Q: A tryptophan sits among methionines and glutamates on a helical stretch of the target, a nucleotide pyrophosphohydrolase from Planctomycetota. The binder has 89 residues.

Target sequence: MVGWAGQGRFSPTRERSEAVTEQPSSNVSTPAPRPPKITLAEFQELIRTMYLPKDVARGVDGTFMWFMEEVGELAGALRHGTREQQAEEFADVLAWLTTMANVVGVDLSEAVSRKYGSGCPGCGRFSCICPDAGKP

Starting binder: NRQAYFNEFQDVLAENSPDMAKIIAIYRGEAPPGLTLHSLLASKSPEEMDEFLEMQEFYADFFRAQREAYERDDEAAMQRVIDELRAQQ

Here is the predicted structure of the unmutated complex.
Amino acid sequence: MVGWAGQGRFSPTRERSEAVTEQPSSNVSTPAPRPPKITLAEFQELIRTMYLPKDVARGVDGTFMWFMEEVGELAGALRHGTREQQAEEFADVLAWLTTMANVVGVDLSEAVSRKYGSGCPGCGRFSCICPDAGKP
Amino acid sequence: NRQAYFNEFQDVLAENSPDMAKIIAIYRGEAPPGLTLHSLLASKSPEEMDEFLEMQEFYADFFRAQREAYERDDEAAMQRVIDELRAQQ
Repeated sequence: MVGWAGQGRFSPTRERSEAVTEQPSSNVSTPAPRPPKITLAEFQELIRTMYLPKDVARGVDGTFMWFMEEVGELAGALRHGTREQQAEEFADVLAWLTTMANVVGVDLSEAVSRKYGSGCPGCGRFSCICPDAGKP
Repeated sequence: NRQAYFNEFQDVLAENSPDMAKIIAIYRGEAPPGLTLHSLLASKSPEEMDEFLEMQEFYADFFRAQREAYERDDEAAMQRVIDELRAQQ
């Protein structure tokens, strides 16, 4: 419910979204179907279809604040959370990044392919040999 | 005028944390040569990364409060968040 926890009932937070999620102990009613694999382009179009008018109205500053909030939640999950909580926060961070891309008009698949599709941007190899400080 | 309050929020974050100052500089297009999010994170030791994640977790509540006030166009609430952030110094 909050932003992008997917459609699952397992958005597990005691503070961050307890108002919008019920306690999720009830696994018996319906096993969640395994979602199909999704490409970056498909995900970006999904985000656009669901949210673009809200995302445009929110603008870059509002989206950046949401993104920074979600990065902080990911940081908490990395320090204290389960793997499931980490996976949920990674999905949310990616969703907000994708929202920013939609707001500014960037095609993520194209951008990623152009920069990384032929190997490391610094050295051109698919197993990077750049010095640690010199990585792009 | 809510952008002005968000700019002040950014300024206070930058005063409170050297890593936030770098992130804000990157966001504003004011980063010195060689400073990117990649370079900021790539040189961190495991201990420094843990501290960075702790700091990110700590400021999430401030970003949430400022975002909520910004979305309501509630400048008084935005100012209260700024005042609270200043009190962390």

How do the two meet?

A: Every structure and binding effect here is inferred by computation, not observed. The binder's fourth helix runs along the target, from around R79 past M68 and M65 to that tryptophan, W66. Binder F6 and Y27 lie by target D61 and F64, while binder H38 reaches the target's tail.

Q: In the first trial, should R64→Y bind worse than the starting design?

A: Yes, it is predicted to be worse. Binder R64, on the fourth helix, forms salt bridges with target E69 and E73. With tyrosine there is no reliable binding pose, probably because a neutral ring cannot complement this acidic patch.

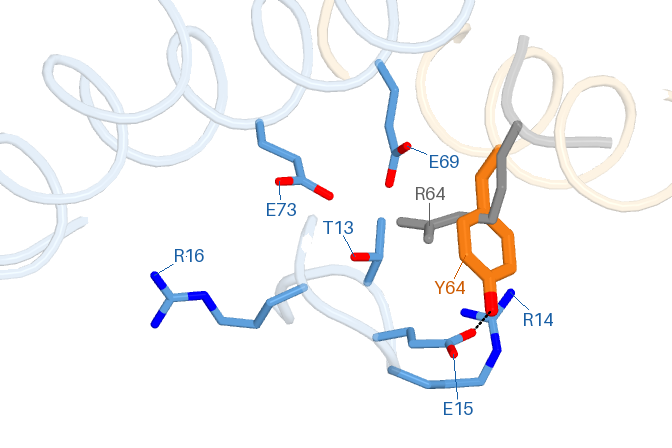
Binder R64→Y near target E69 and E73, with the old side chain gray, the new one orange and target residues blue. Here and below, any dashes link polar atoms that lie close in one sampled model; the discussion ignores those that don't recur across predictions.

Q: Would its neighbor's substitution, F63→S, make a stronger or weaker candidate?

A: Weaker, the prediction suggests. Binder F63 rests against target M65, M68 and E69. Small, polar serine presumably leaves that largely greasy surface uncovered, and the binder's placement becomes uncertain.

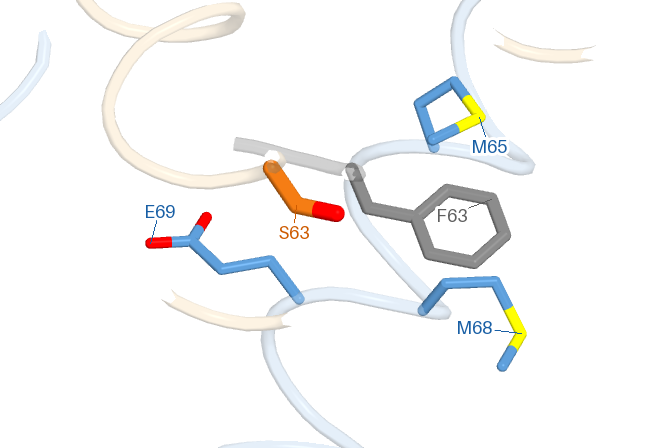
Binder F63→S with target M65, M68 and E69.

Q: Tighter or looser binding after E71→D?

A: Looser, as modelled. Binder E71, at the end of the fourth helix, touches target W66 and hydrogen-bonds to it. Aspartate yields no dependable pose. It keeps the charge but is one carbon shorter, so it may fall short of the tryptophan.

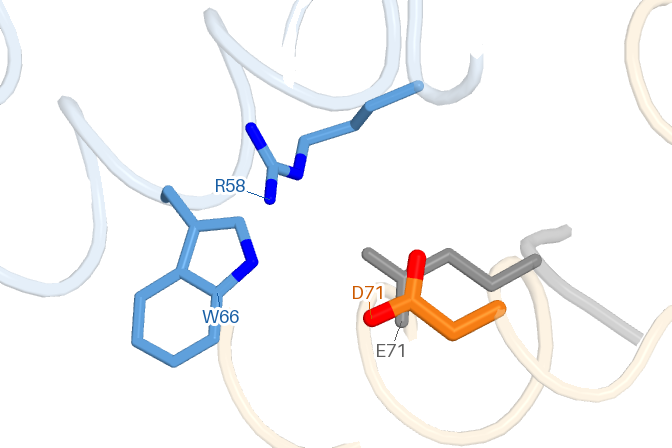
Binder E71→D with target R58 and W66.

Q: What is the impact of R67→Q on binding strength?

A: Predicted strength decreases. Binder R67 lays its long side chain against target M65 and W66 and pairs its charge with E69. Glutamine is shorter and neutral, so it likely serves neither purpose well, and no convincing complex emerges. The starting design remains the current lead.

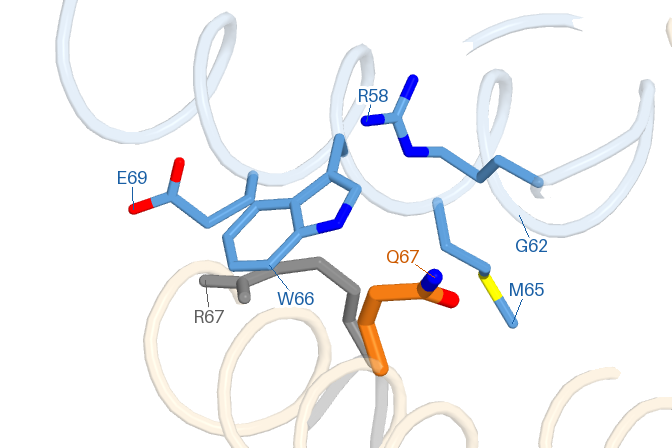
Binder R67→Q with target M65, W66 and E69.

Q: Should F6→W bind worse than the current lead?

A: No, about the same is expected. Binder F6, on the first helix, contacts target D61, F64 and M65. Tryptophan keeps these and adds a hydrogen bond to D61, but binder F63 and Q66 lose touch with M65. The gain and losses may cancel, and F6 stays.

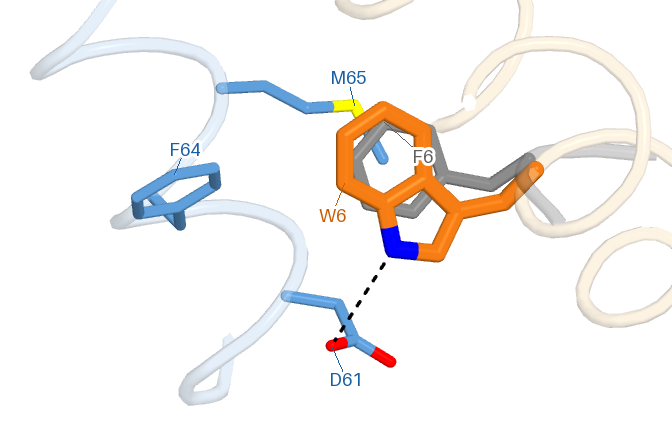
Binder F6→W with target D61, F64 and M65.

Q: Is Q66→L a stronger or weaker candidate?

A: Neither; it seems equivalent in the model. Glutamine and leucine at this fourth-helix position both lean on target M65, though with leucine binder Y70 loses its contact with target G62. Extra hydrophobicity brings no apparent benefit, and Q66 stays.

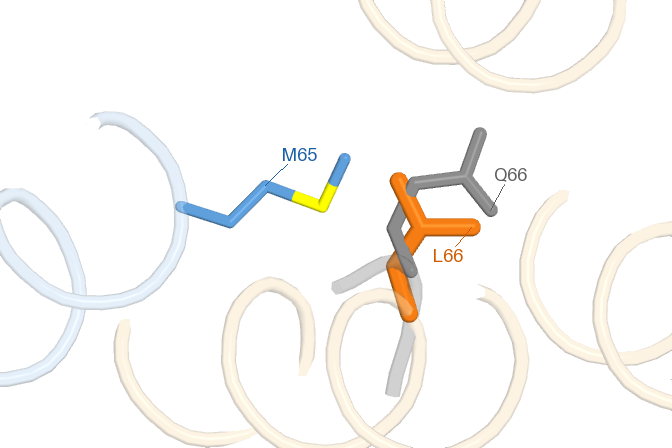
Binder Q66→L with target M65.

Q: Tighter or looser after Y27→F?

A: Neither, by prediction. Binder Y27, on the second helix, lies against target F64 and hydrogen-bonds to D61. Phenylalanine gives up that bond, keeps F64 and picks up V60, while binder Y70 loses target G62. The hydroxyl looks dispensable, but with nothing gained, Y27 stays.

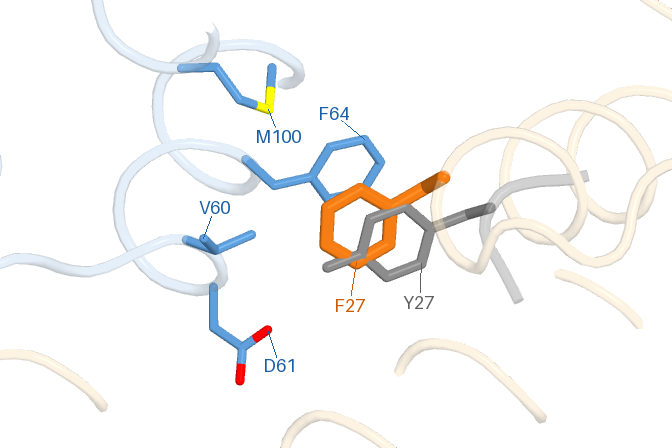
Binder Y27→F with target V60, D61 and F64.

Q: How does F63→W affect binding strength?

A: Computed strength increases. Tryptophan retains phenylalanine's contacts with target M65, M68 and E69 and extends to F64. Together with the serine result, this suggests that the patch rewards a broad aromatic surface. W63 enters the current lead.

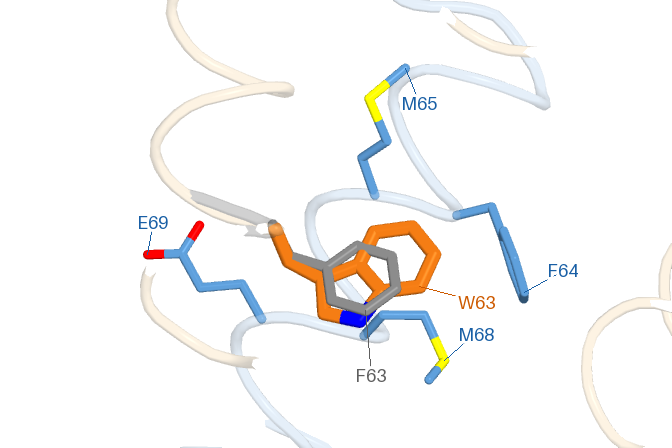
Binder F63→W with target F64, M65, M68 and E69.

Q: Should I23→L bind worse than that new lead?

A: Yes, worse is the prediction. Binder I23, on the second helix, only grazes target M68, yet leucine leaves the pose in doubt. So slight a contact does not explain this. The different branching might disturb the binder's own packing.

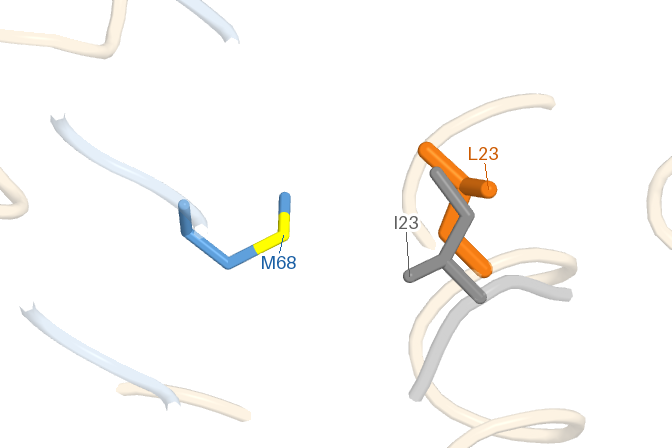
Binder I23→L with target M68.

Q: Would M20→Q be stronger or weaker?

A: Weaker, as computed. Binder M20, on the same helix, just brushes target M68. Glutamine makes no lasting contact with the target, and the binder shifts position. Methionine may supply nonpolar support that an amide cannot.

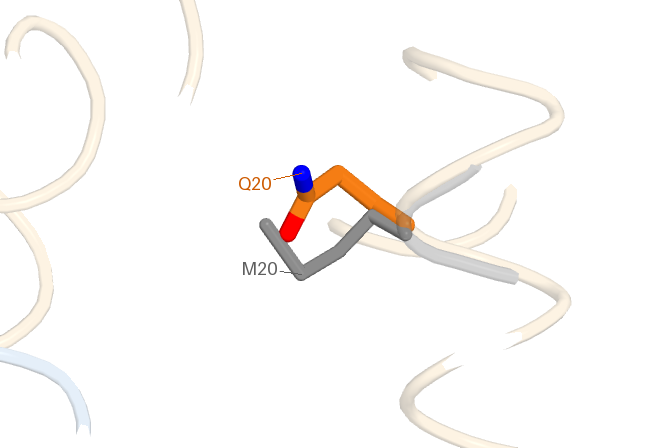
Binder M20→Q, with the old binder laid onto the new pose and no target residue close enough to draw.

Q: Tighter or looser after E71→A?

A: Looser, according to the model. Alanine loses glutamate's hydrogen bond to target W66 and has no consistent contact of its own. Binder Y70 gains a contact with target D61, apparently too little to compensate. As with aspartate, a shorter side chain seems unable to engage W66.

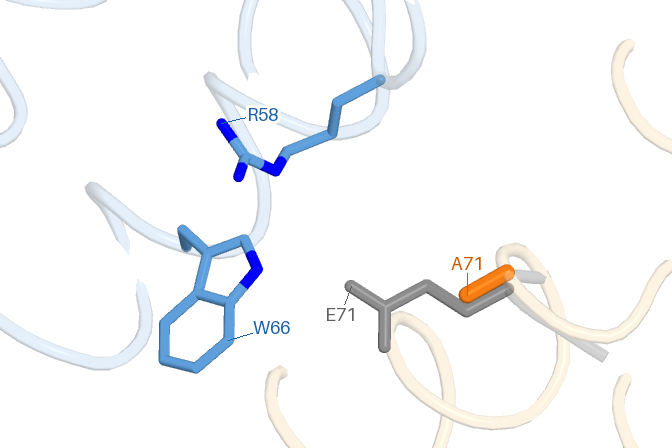
Binder E71→A with target R58 and W66.

Q: What does E54→D do to binding strength?

A: It is expected to decrease. In the current lead, binder E54, early in the fourth helix, lies along target R79 and forms a salt bridge with it. Aspartate gives no trustworthy pose, so negative charge alone appears insufficient.

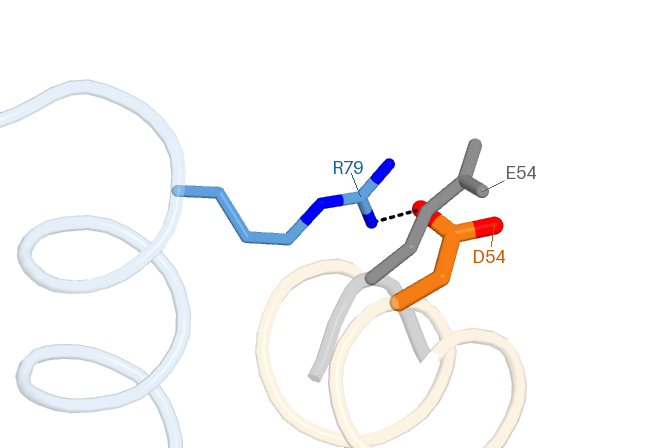
Binder E54→D with target R79.

Q: Should E54→M bind worse than the current lead?

A: No, it is predicted to bind better. Methionine forfeits the salt bridge but still nestles against target R79. Given the aspartate result, length and packing along arginine's hydrocarbon stem probably matter more here than charge. M54 joins W63 in the current lead.

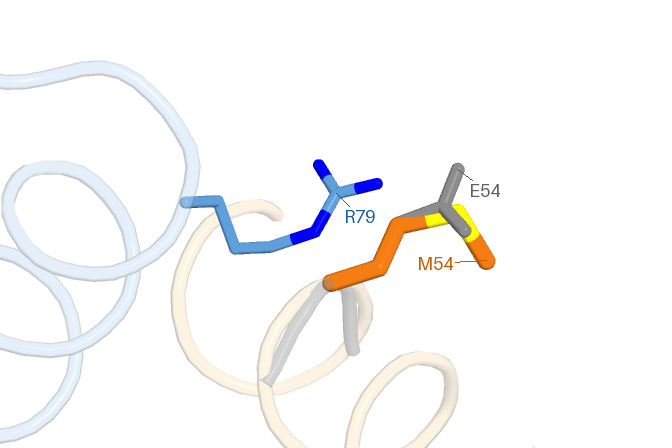
Binder E54→M with target R79.

Q: On this updated lead, is M20→Q stronger or weaker?

A: Much weaker, the model indicates. Again methionine's faint contact with target M68 gives way to a glutamine with no stable contact. That loss seems too small to account for the drop, which hints at a role within the binder.

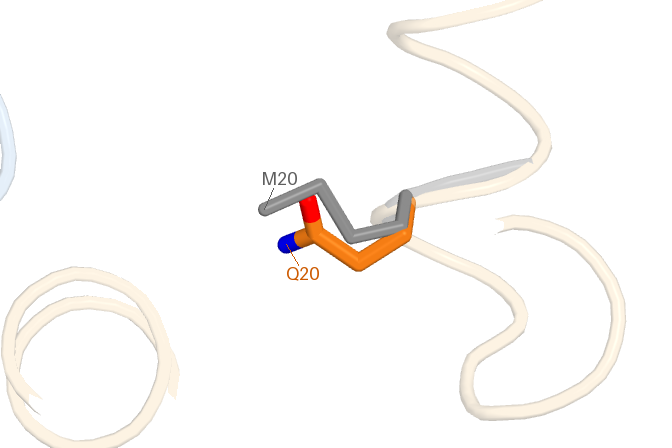
Binder M20→Q, with the old binder superimposed on the new pose and no target residue near enough to show.

Q: Tighter or looser after Y70→Q?

A: Far looser, by prediction. Binder Y70, late in the fourth helix, covers target G62 and M65. Glycine has no side chain, which lets a flat ring approach the backbone closely. Flexible, polar glutamine probably cannot reproduce that fit, and the pose becomes unreliable.

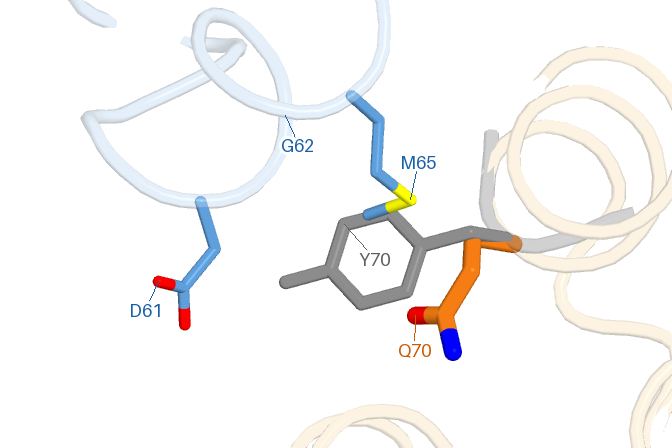
Binder Y70→Q with target D61, G62 and M65.

Q: What is the impact of L85→A?

A: Modelled binding strength increases. Neither leucine nor alanine at this fifth-helix position keeps contact with the target. Binder Q66 regains its contact with target M65, so the helices may settle differently, but the cause is unclear. A85 is carried into the current lead.

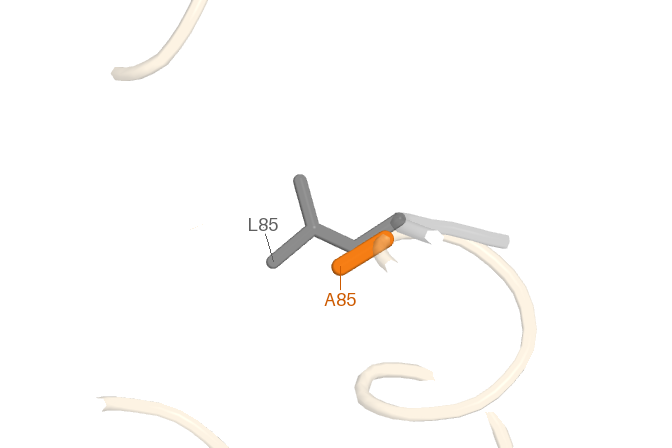
Binder L85→A, with no target residue close enough to draw.

Q: With A85 in place, should M20→Q bind worse?

A: Yes, it is expected to be far worse. This time glutamine skims target M68 just as methionine does, so the contacts do not explain the result. Its poor showing in each background suggests that the binder's own structure favors methionine here.

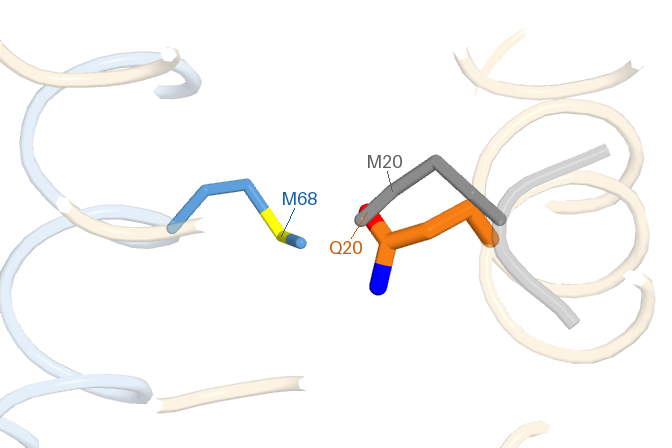
Binder M20→Q with target M68.

Q: Would Y27→D be a stronger or weaker candidate?

A: Far weaker, as predicted. Binder Y27 now contacts target V60 and F64 and hydrogen-bonds to D61. With aspartate, no credible pose is found. Since phenylalanine is tolerated, the likely problems are the missing ring and a negative charge placed beside D61.

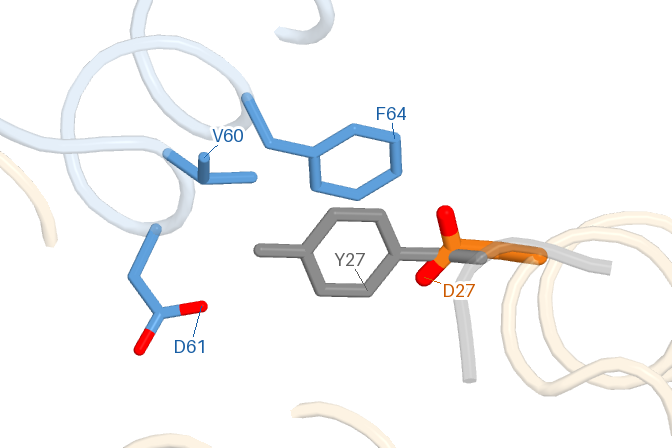
Binder Y27→D with target V60, D61 and F64.

Q: Tighter or looser after K44→N?

A: Tighter, in the model. This binder position lies in the loop before the fourth helix, and neither lysine nor asparagine holds a contact with the target. An effect on loop shape or overall charge is possible, but the contacts offer no explanation. N44 is kept.

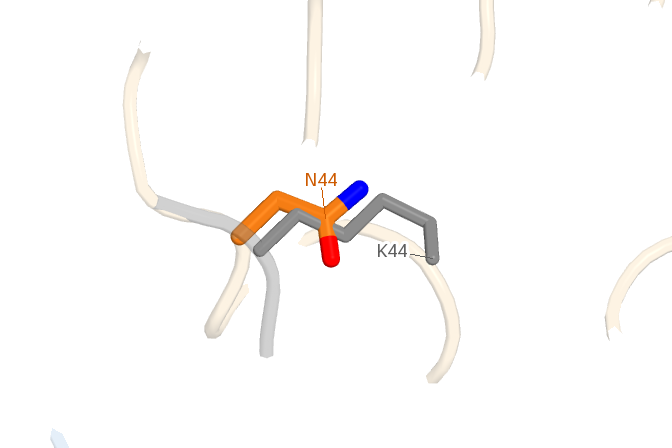
Binder K44→N, with the old binder laid onto the new pose and no target residue close enough to draw.

Q: Which design is best overall?

A: The one combining F63→W, E54→M, L85→A and K44→N. It is predicted to bind far better than the starting design, and its interface is modelled with confidence.

Final binder: NRQAYFNEFQDVLAENSPDMAKIIAIYRGEAPPGLTLHSLLASNSPEEMDEFLMMQEFYADFWRAQREAYERDDEAAMQRVIDEARAQQ

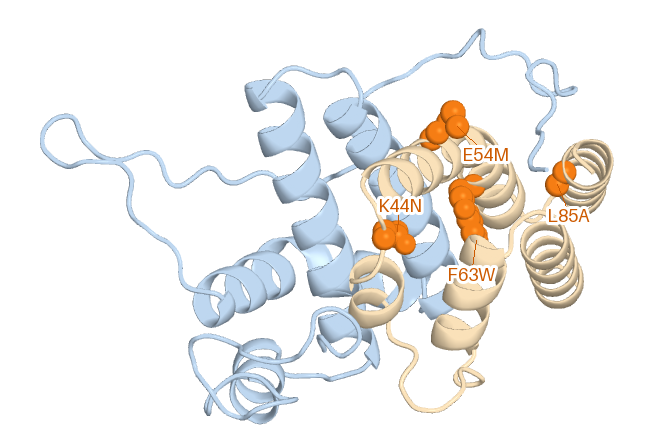
The whole final complex, with the target pale blue, the binder pale orange and side chains that differ from the start as orange spheres.

Q: What does this target want from a binder?

A: The predictions favor aromatic cover for its nonpolar surface: binder W63 over target F64, M65 and M68, binder Y70 over G62 and M65, and tyrosine or phenylalanine at binder 27 against V60 and F64. Binder 6 accepts phenylalanine or tryptophan, and binder 66 glutamine or leucine.

Around that patch, they favor long side chains. Binder R64 and R67 pair with target E69, and binder E71 reaches W66. Target R79 suits methionine at binder 54, while binder D50 and E57 supply its salt bridges. Those acidic residues also belong to a set of untested contacts, including binder L53 against target A75 and L78, A60 against G72, Q3 with D61, and H38 at the tail's K135 and P136.

The predictions argue against shortening binder 54 or 71, replacing the arginines with neutral residues, or trading the rings at 27, 63 and 70 for smaller polar groups. They also favor keeping binder M20 and I23 despite their modest contacts, and adopting N44 and A85, whose benefits appear to be indirect.